# Nanobody edits against quinol monooxygenase YgiN

The target was the quinol monooxygenase YgiN from Glycomyces, or possibly one domain of it. Its binding site combined a helical surface with a neighbouring loop and strand.

Target sequence: MITVHAYLHALPEHREAYLDGLRALQAATLEHDTGCLAYRFWEALDEPNTFICVEAWADIAALNAHLDAPHHTEIAAHLDPYRAAPADVQVFESTPISL

Starting binder, a 126-residue nanobody: EVQLVESGGGLVQPGGSLRLSCAASGFTVSHYYMSWVRQAPGKGLEWIGRINLVGGTKYNPSLKSLVTISRDNSKNTLYLQMNSLRAEDTATYYCARINLGLGGRGGVSVDGMEYWGQGTTVTVSS

Folding the sequences together gives this model.
Amino acid sequence: MITVHAYLHALPEHREAYLDGLRALQAATLEHDTGCLAYRFWEALDEPNTFICVEAWADIAALNAHLDAPHHTEIAAHLDPYRAAPADVQVFESTPISL
Amino acid sequence: EVQLVESGGGLVQPGGSLRLSCAASGFTVSHYYMSWVRQAPGKGLEWIGRINLVGGTKYNPSLKSLVTISRDNSKNTLYLQMNSLRAEDTATYYCARINLGLGGRGGVSVDGMEYWGQGTTVTVSS
């Protein structure tokens, strides 16, 4: 299983346009991306306009198909002028365990 | 610490071939989109191509017939094979790690490169 944490930063004056892009990306990912096991954006409680996408993918091929998909590449490019800082993307090879 | 070290540059004759290497450390190269970019003297950056997580490549259409990007995951190393070199291919060649969260349209432009090597110089001259 592949786990992704993508940390994202919006310019305060562009918050609503940024959120619209994140909503569109989340919806398209959940609708179209085979092998997506989890995909959701969250906002930091004490840091307005700081977001994380928490993602899980069946394998690296599924993640790669998502990254190459038009809904990802086009929305990511559309969001570039609204970023306060570069995204910080961390990718992990993960194995679930039972508690 | 993330590091990218290019090597294999030098002087070649027109029509010649050269393979550049990019040794990566501090990260697993196959977990990222990786790219090659060049800068001719006095010119801007020119995107050459990128390799995705599963080895799929895309190239600048103007260079597609001249270049091949490959990766050896066991050596954590990226390669650029260049063939049929011309004087206009004289440049400093860089490898870079792509952050797709910076845009860059799936890694097909110089936008979104987050870590760069120091570069290796290729001179094509008779």

Nothing was measured; all structures and outcomes were predicted by a model. Numbering is sequential along each chain and follows no antibody scheme.

The site's helical portion ran from I60 to D80, the loop included R83, P86 and A87, and the strand ran from V89 to E93. Each candidate was compared with the baseline, the best design up to that point.

## L100A

Binder L100, in CDR3, rested against target L67. Shortening it to alanine was predicted to make binding far weaker. The model could not place the candidate reliably, possibly because a methyl group was too small to preserve the hydrophobic contact. The starting design remained the baseline.

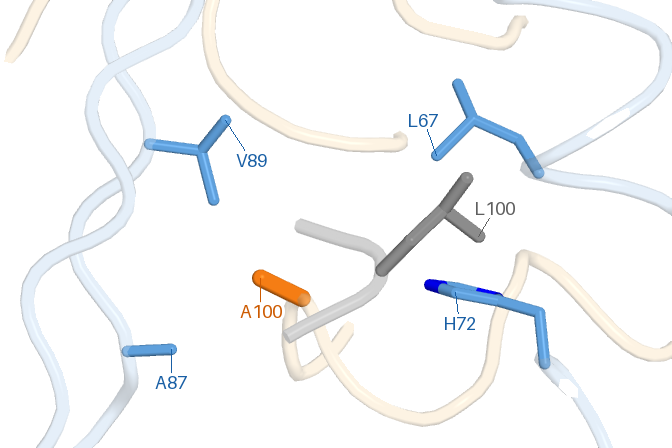
L100A with target L67, H72, A87 and V89, showing the old side chain in gray, the new one in orange and target residues in blue. Only one of the repeated predictions is pictured each time, with dashes for its possible hydrogen bonds; the text counts only contacts that most of the models share.

## S30G

Binder S30, in CDR1, made no lasting contact with the target. With glycine introduced there, binding was expected to improve. G30 only grazed target I60, but binder H31 now met target V91 and binder L100 reached target V89, while binder L102 left target P86. Glycine's backbone freedom may have let the loops settle against the strand. S30G entered the baseline.

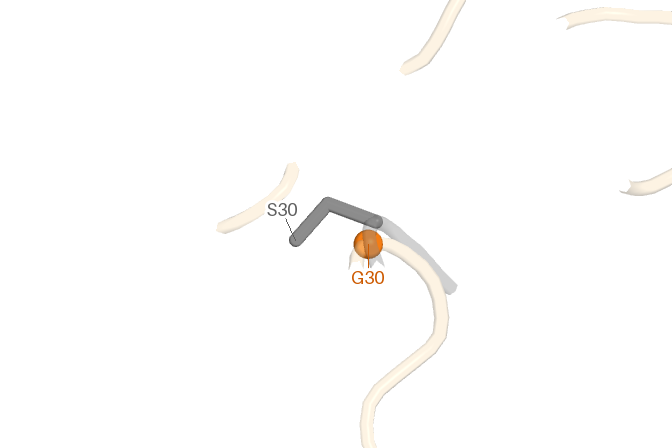
S30G, with no target residue near enough to draw.

## Y32L

Binder Y32, in CDR1, formed a hydrogen bond to the backbone of target V89. Should leucine be adopted, the model indicated, the target would be held far more weakly. No dependable binding arrangement emerged. Leucine lacks the hydroxyl that probably tethered CDR1 to the strand. Y32 stayed.

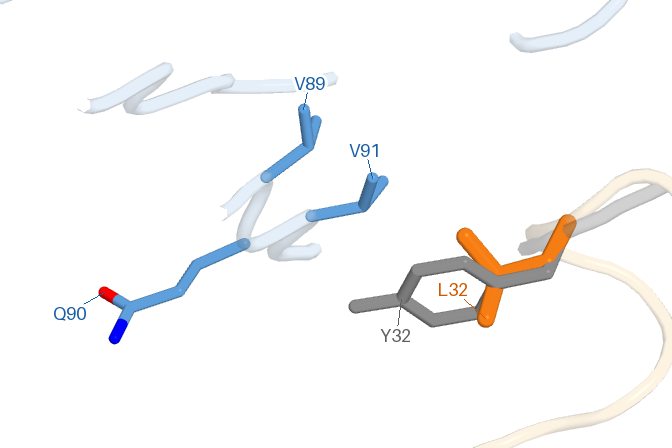
Y32L overlaid on the earlier design's pose, with target V89, Q90 and V91.

## L100Y

Binder L100 now lay against both L67 and V89 of the target. The predicted verdict on tyrosine here was greatly worsened binding. The model did not settle on a complex, suggesting that a rigid ring with a polar tip suited this hydrophobic spot poorly. The edit was dropped.

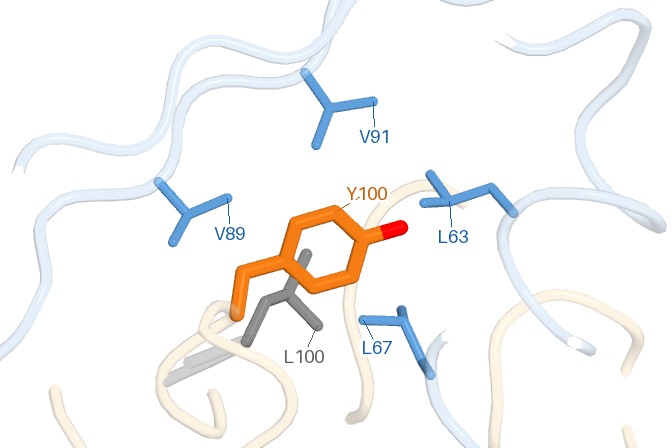
L100Y laid onto the earlier design's pose, with target L63, L67, V89 and V91.

## L100W

Tryptophan, larger and less polar than tyrosine, next replaced binder L100 between target L67 and V89. The predicted outcome was a large loss of affinity. The binder's position was again uncertain. Hydrophobicity alone seemed insufficient, and the indole was probably too bulky. L100 was retained.

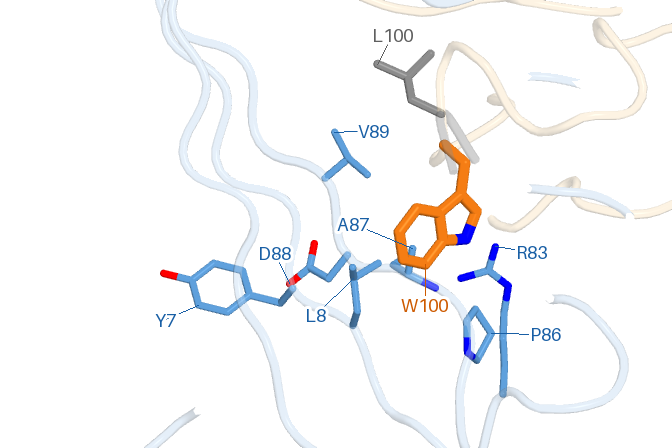
L100W overlaid on the earlier design's pose, with target Y7, L8, R83, P86, A87, D88 and V89.

## G101L

Binder G101, in CDR3, brushed target H72, A76, R83, A87 and V89. Adding a leucine side chain was expected to make binding much weaker. No reliable complex resulted. With helix, loop and strand all close by, the position may have had no room for it. The baseline was unchanged.

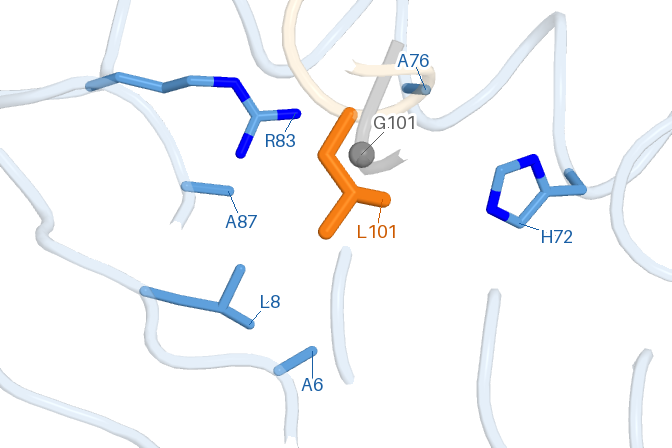
G101L with target A6, L8, H72, A76, R83 and A87.

## G103L

Binder G103, further along CDR3, had no consistent partner on the target. With leucine in its place, binding was predicted to improve. L103 settled against target L67, which binder Y33 and L100 already touched, and probably buried more of that hydrophobic patch. G103L joined S30G in the baseline.

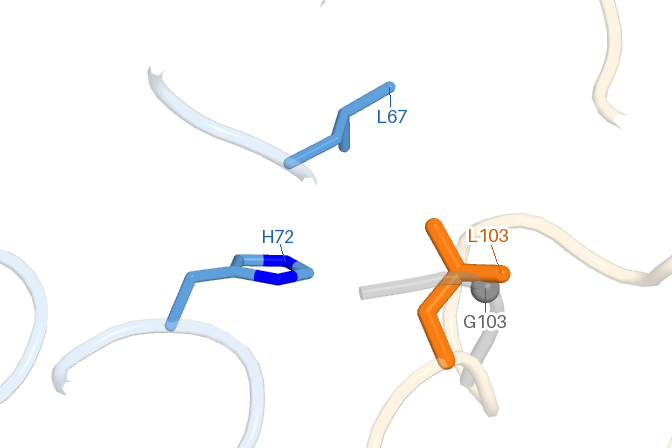
G103L with target L67 and H72.

## Y33F

Binder Y33, in CDR1, hydrogen-bonded to target N64 and D68 and leaned on L67 and D68. Were phenylalanine adopted, the target was expected to be held more weakly. The ring kept its packing, but the hydrogen bonds went with the hydroxyl.

Elsewhere, binder H31, Y32 and L53 lost their respective contacts with target V91, V89 and L63, while binder L102 regained target P86. The hydroxyl therefore seemed to help align the wider interface. Y33 was kept.

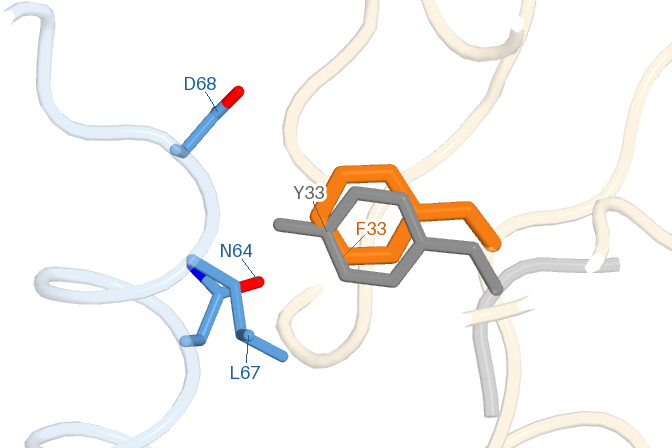
Y33F with target N64, L67 and D68.

## N52H

Binder N52, in CDR2, sat against target N64 and hydrogen-bonded to D68. The computed verdict on histidine was sharply worsened binding. The candidate had no well-defined placement. Histidine can form hydrogen bonds too, but its larger ring probably could not match asparagine's geometry against the helix. The edit was set aside.

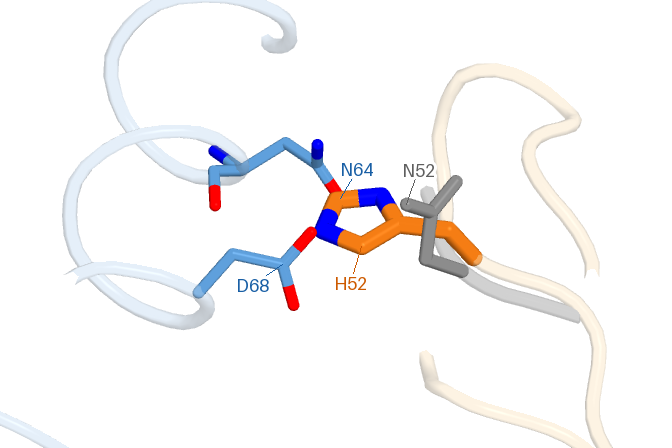
N52H laid onto the earlier design's pose, with target N64 and D68.

## G104D

Binder G104, in CDR3, skimmed target T73, A76 and A77. For aspartate, the predicted outcome was a loss of affinity. D104 contacted target A77 but brought its negative charge close to target D80. Binder R50 lost its salt bridge and binder N52 its hydrogen bond, both with target D68, and the backbone of binder G101 no longer bonded to target R83. Charge repulsion, reduced flexibility or both may have shifted the binder. G104 stayed.

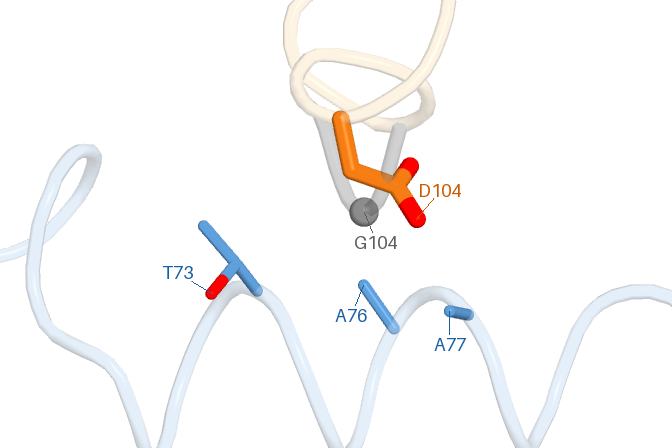
G104D with target T73, A76 and A77.

## G101L, revisited

In the current baseline, the backbone of binder G101 hydrogen-bonded to target R83. Adding leucine in this setting was predicted to make binding far weaker. As before, the model found no trustworthy arrangement. A side chain probably obstructed the loop's close approach in either background, and G101 was retained.

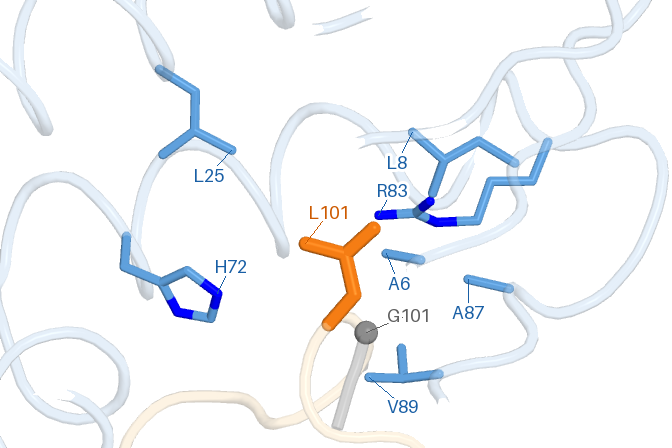
G101L with target A6, L8, L25, H72, R83, A87 and V89.

## L100M

Binder L100 still bridged target L67 and V89. With methionine introduced, similar in size but unbranched, binding was expected to weaken. M100 kept the V89 contact but lost L67, and the bond from binder G101 to target R83 disappeared. The setback was milder than with alanine or the aromatics, suggesting that size mattered most and leucine's branched shape refined the fit. The baseline kept leucine.

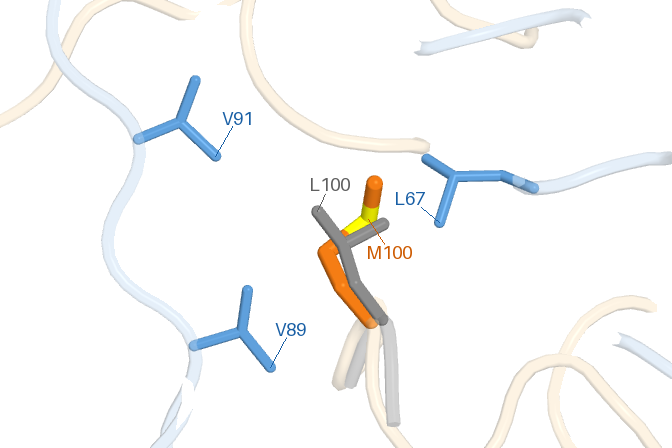
L100M with target L67, V89 and V91.

## G104L

This edit placed an uncharged side chain at binder G104, which lightly touched target T73, A76 and A77. Should leucine be adopted, the model predicted, the target would be held much more weakly. The binder could not be positioned with confidence. Since aspartate had also fared poorly, limited space or a need for glycine's flexibility seemed a better explanation than charge alone. The edit was discarded.

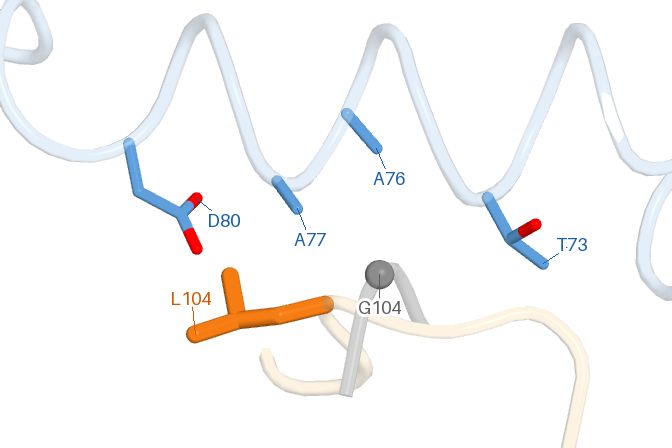
G104L with target T73, A76, A77 and D80.

## Y33R

Arginine brought a positive charge to binder position 33, where tyrosine had bonded to target N64 and the acidic D68 while covering L67. The modelled verdict was greatly worsened binding. No convincing complex formed. Any attraction to D68 apparently could not replace a flat ring with a well-placed hydroxyl. Y33 remained.

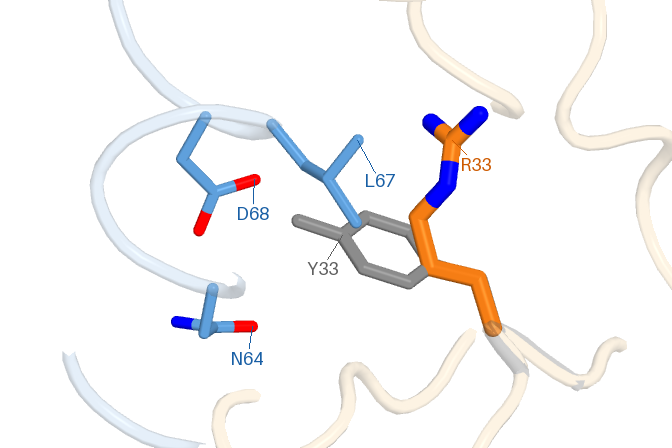
Y33R overlaid on the earlier design's pose, with target N64, L67 and D68.

## G30V

Binder G30 made only glancing contact with target I60. For valine, the predicted outcome was reduced affinity. V30 found no stable partner, and binder H31, Y32 and L100 lost their respective contacts with target V91, V89 and L67. Both serine and valine had now trailed glycine, which suggested that the position acted through the shape of CDR1. G30 was kept.

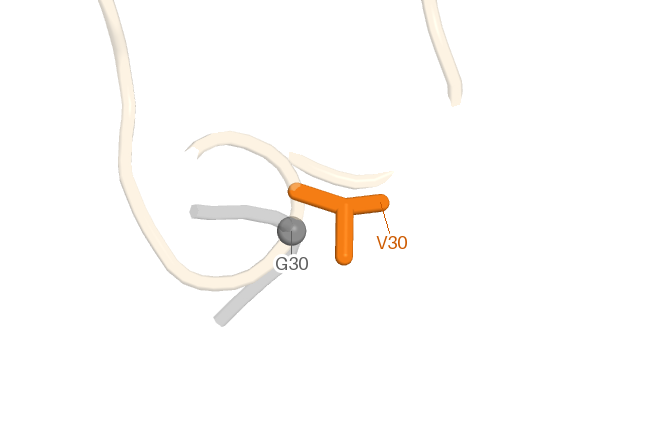
G30V, with no target residue close enough to show.

## L102Q

Binder L102, in CDR3, grazed the charged target residues D80 and R83. Putting glutamine there was predicted to make binding tighter. Q102 made only faint contact with target D80, P86 and A87, so the contacts did not explain the gain. A polar amide may simply have suited these charged surroundings better. L102Q was carried forward.

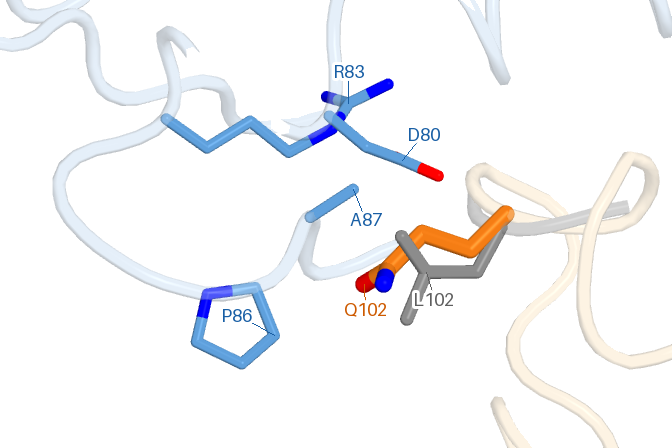
L102Q with target D80, R83, P86 and A87.

## The resulting design

The best design overall combined S30G, G103L and L102Q. It ranked far above the start in the predictions, and its interface was modelled with confidence.

Final sequence: EVQLVESGGGLVQPGGSLRLSCAASGFTVGHYYMSWVRQAPGKGLEWIGRINLVGGTKYNPSLKSLVTISRDNSKNTLYLQMNSLRAEDTATYYCARINLGQLGRGGVSVDGMEYWGQGTTVTVSS

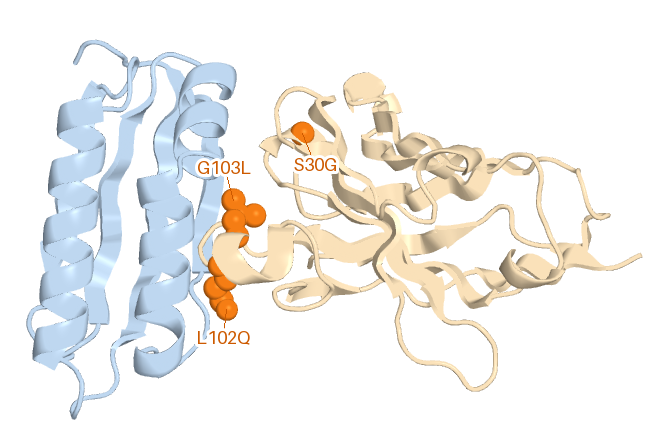
The whole final complex, with the target in pale blue, the binder in pale orange and the side chains that differ from the start as orange spheres.

## What the predictions favored

On the helical surface, the predictions favored precise hydrogen bonds beside hydrophobic packing. Tyrosine at binder position 33 bonded to target N64 and D68, and asparagine at 52 also engaged D68. Leucines at binder positions 100 and 103 covered target L67, with L100 extending to target V89. Binder L53 and V54, never varied, added packing along the target helix from I60 to L67.

Along the strand, binder Y32 bonded to the backbone of target V89, and binder H31 lay against target V91. In the final model, binder N99 also bonded to the backbone of target A87, and binder R105 formed a salt bridge with target D80, though no edit tested H31, N99 or R105.

Elsewhere in the binder, the predictions favored glycine at 30, 101 and 104, and polar glutamine over leucine at 102. They argued against replacing the tyrosines at 32 and 33, putting histidine at 52, making 100 smaller, unbranched or aromatic, adding bulk at 101 or 104, or placing a negative charge near target D80. Among the glycines tested, only 103 benefited from a side chain, at a spot where leucine could reach an existing hydrophobic patch.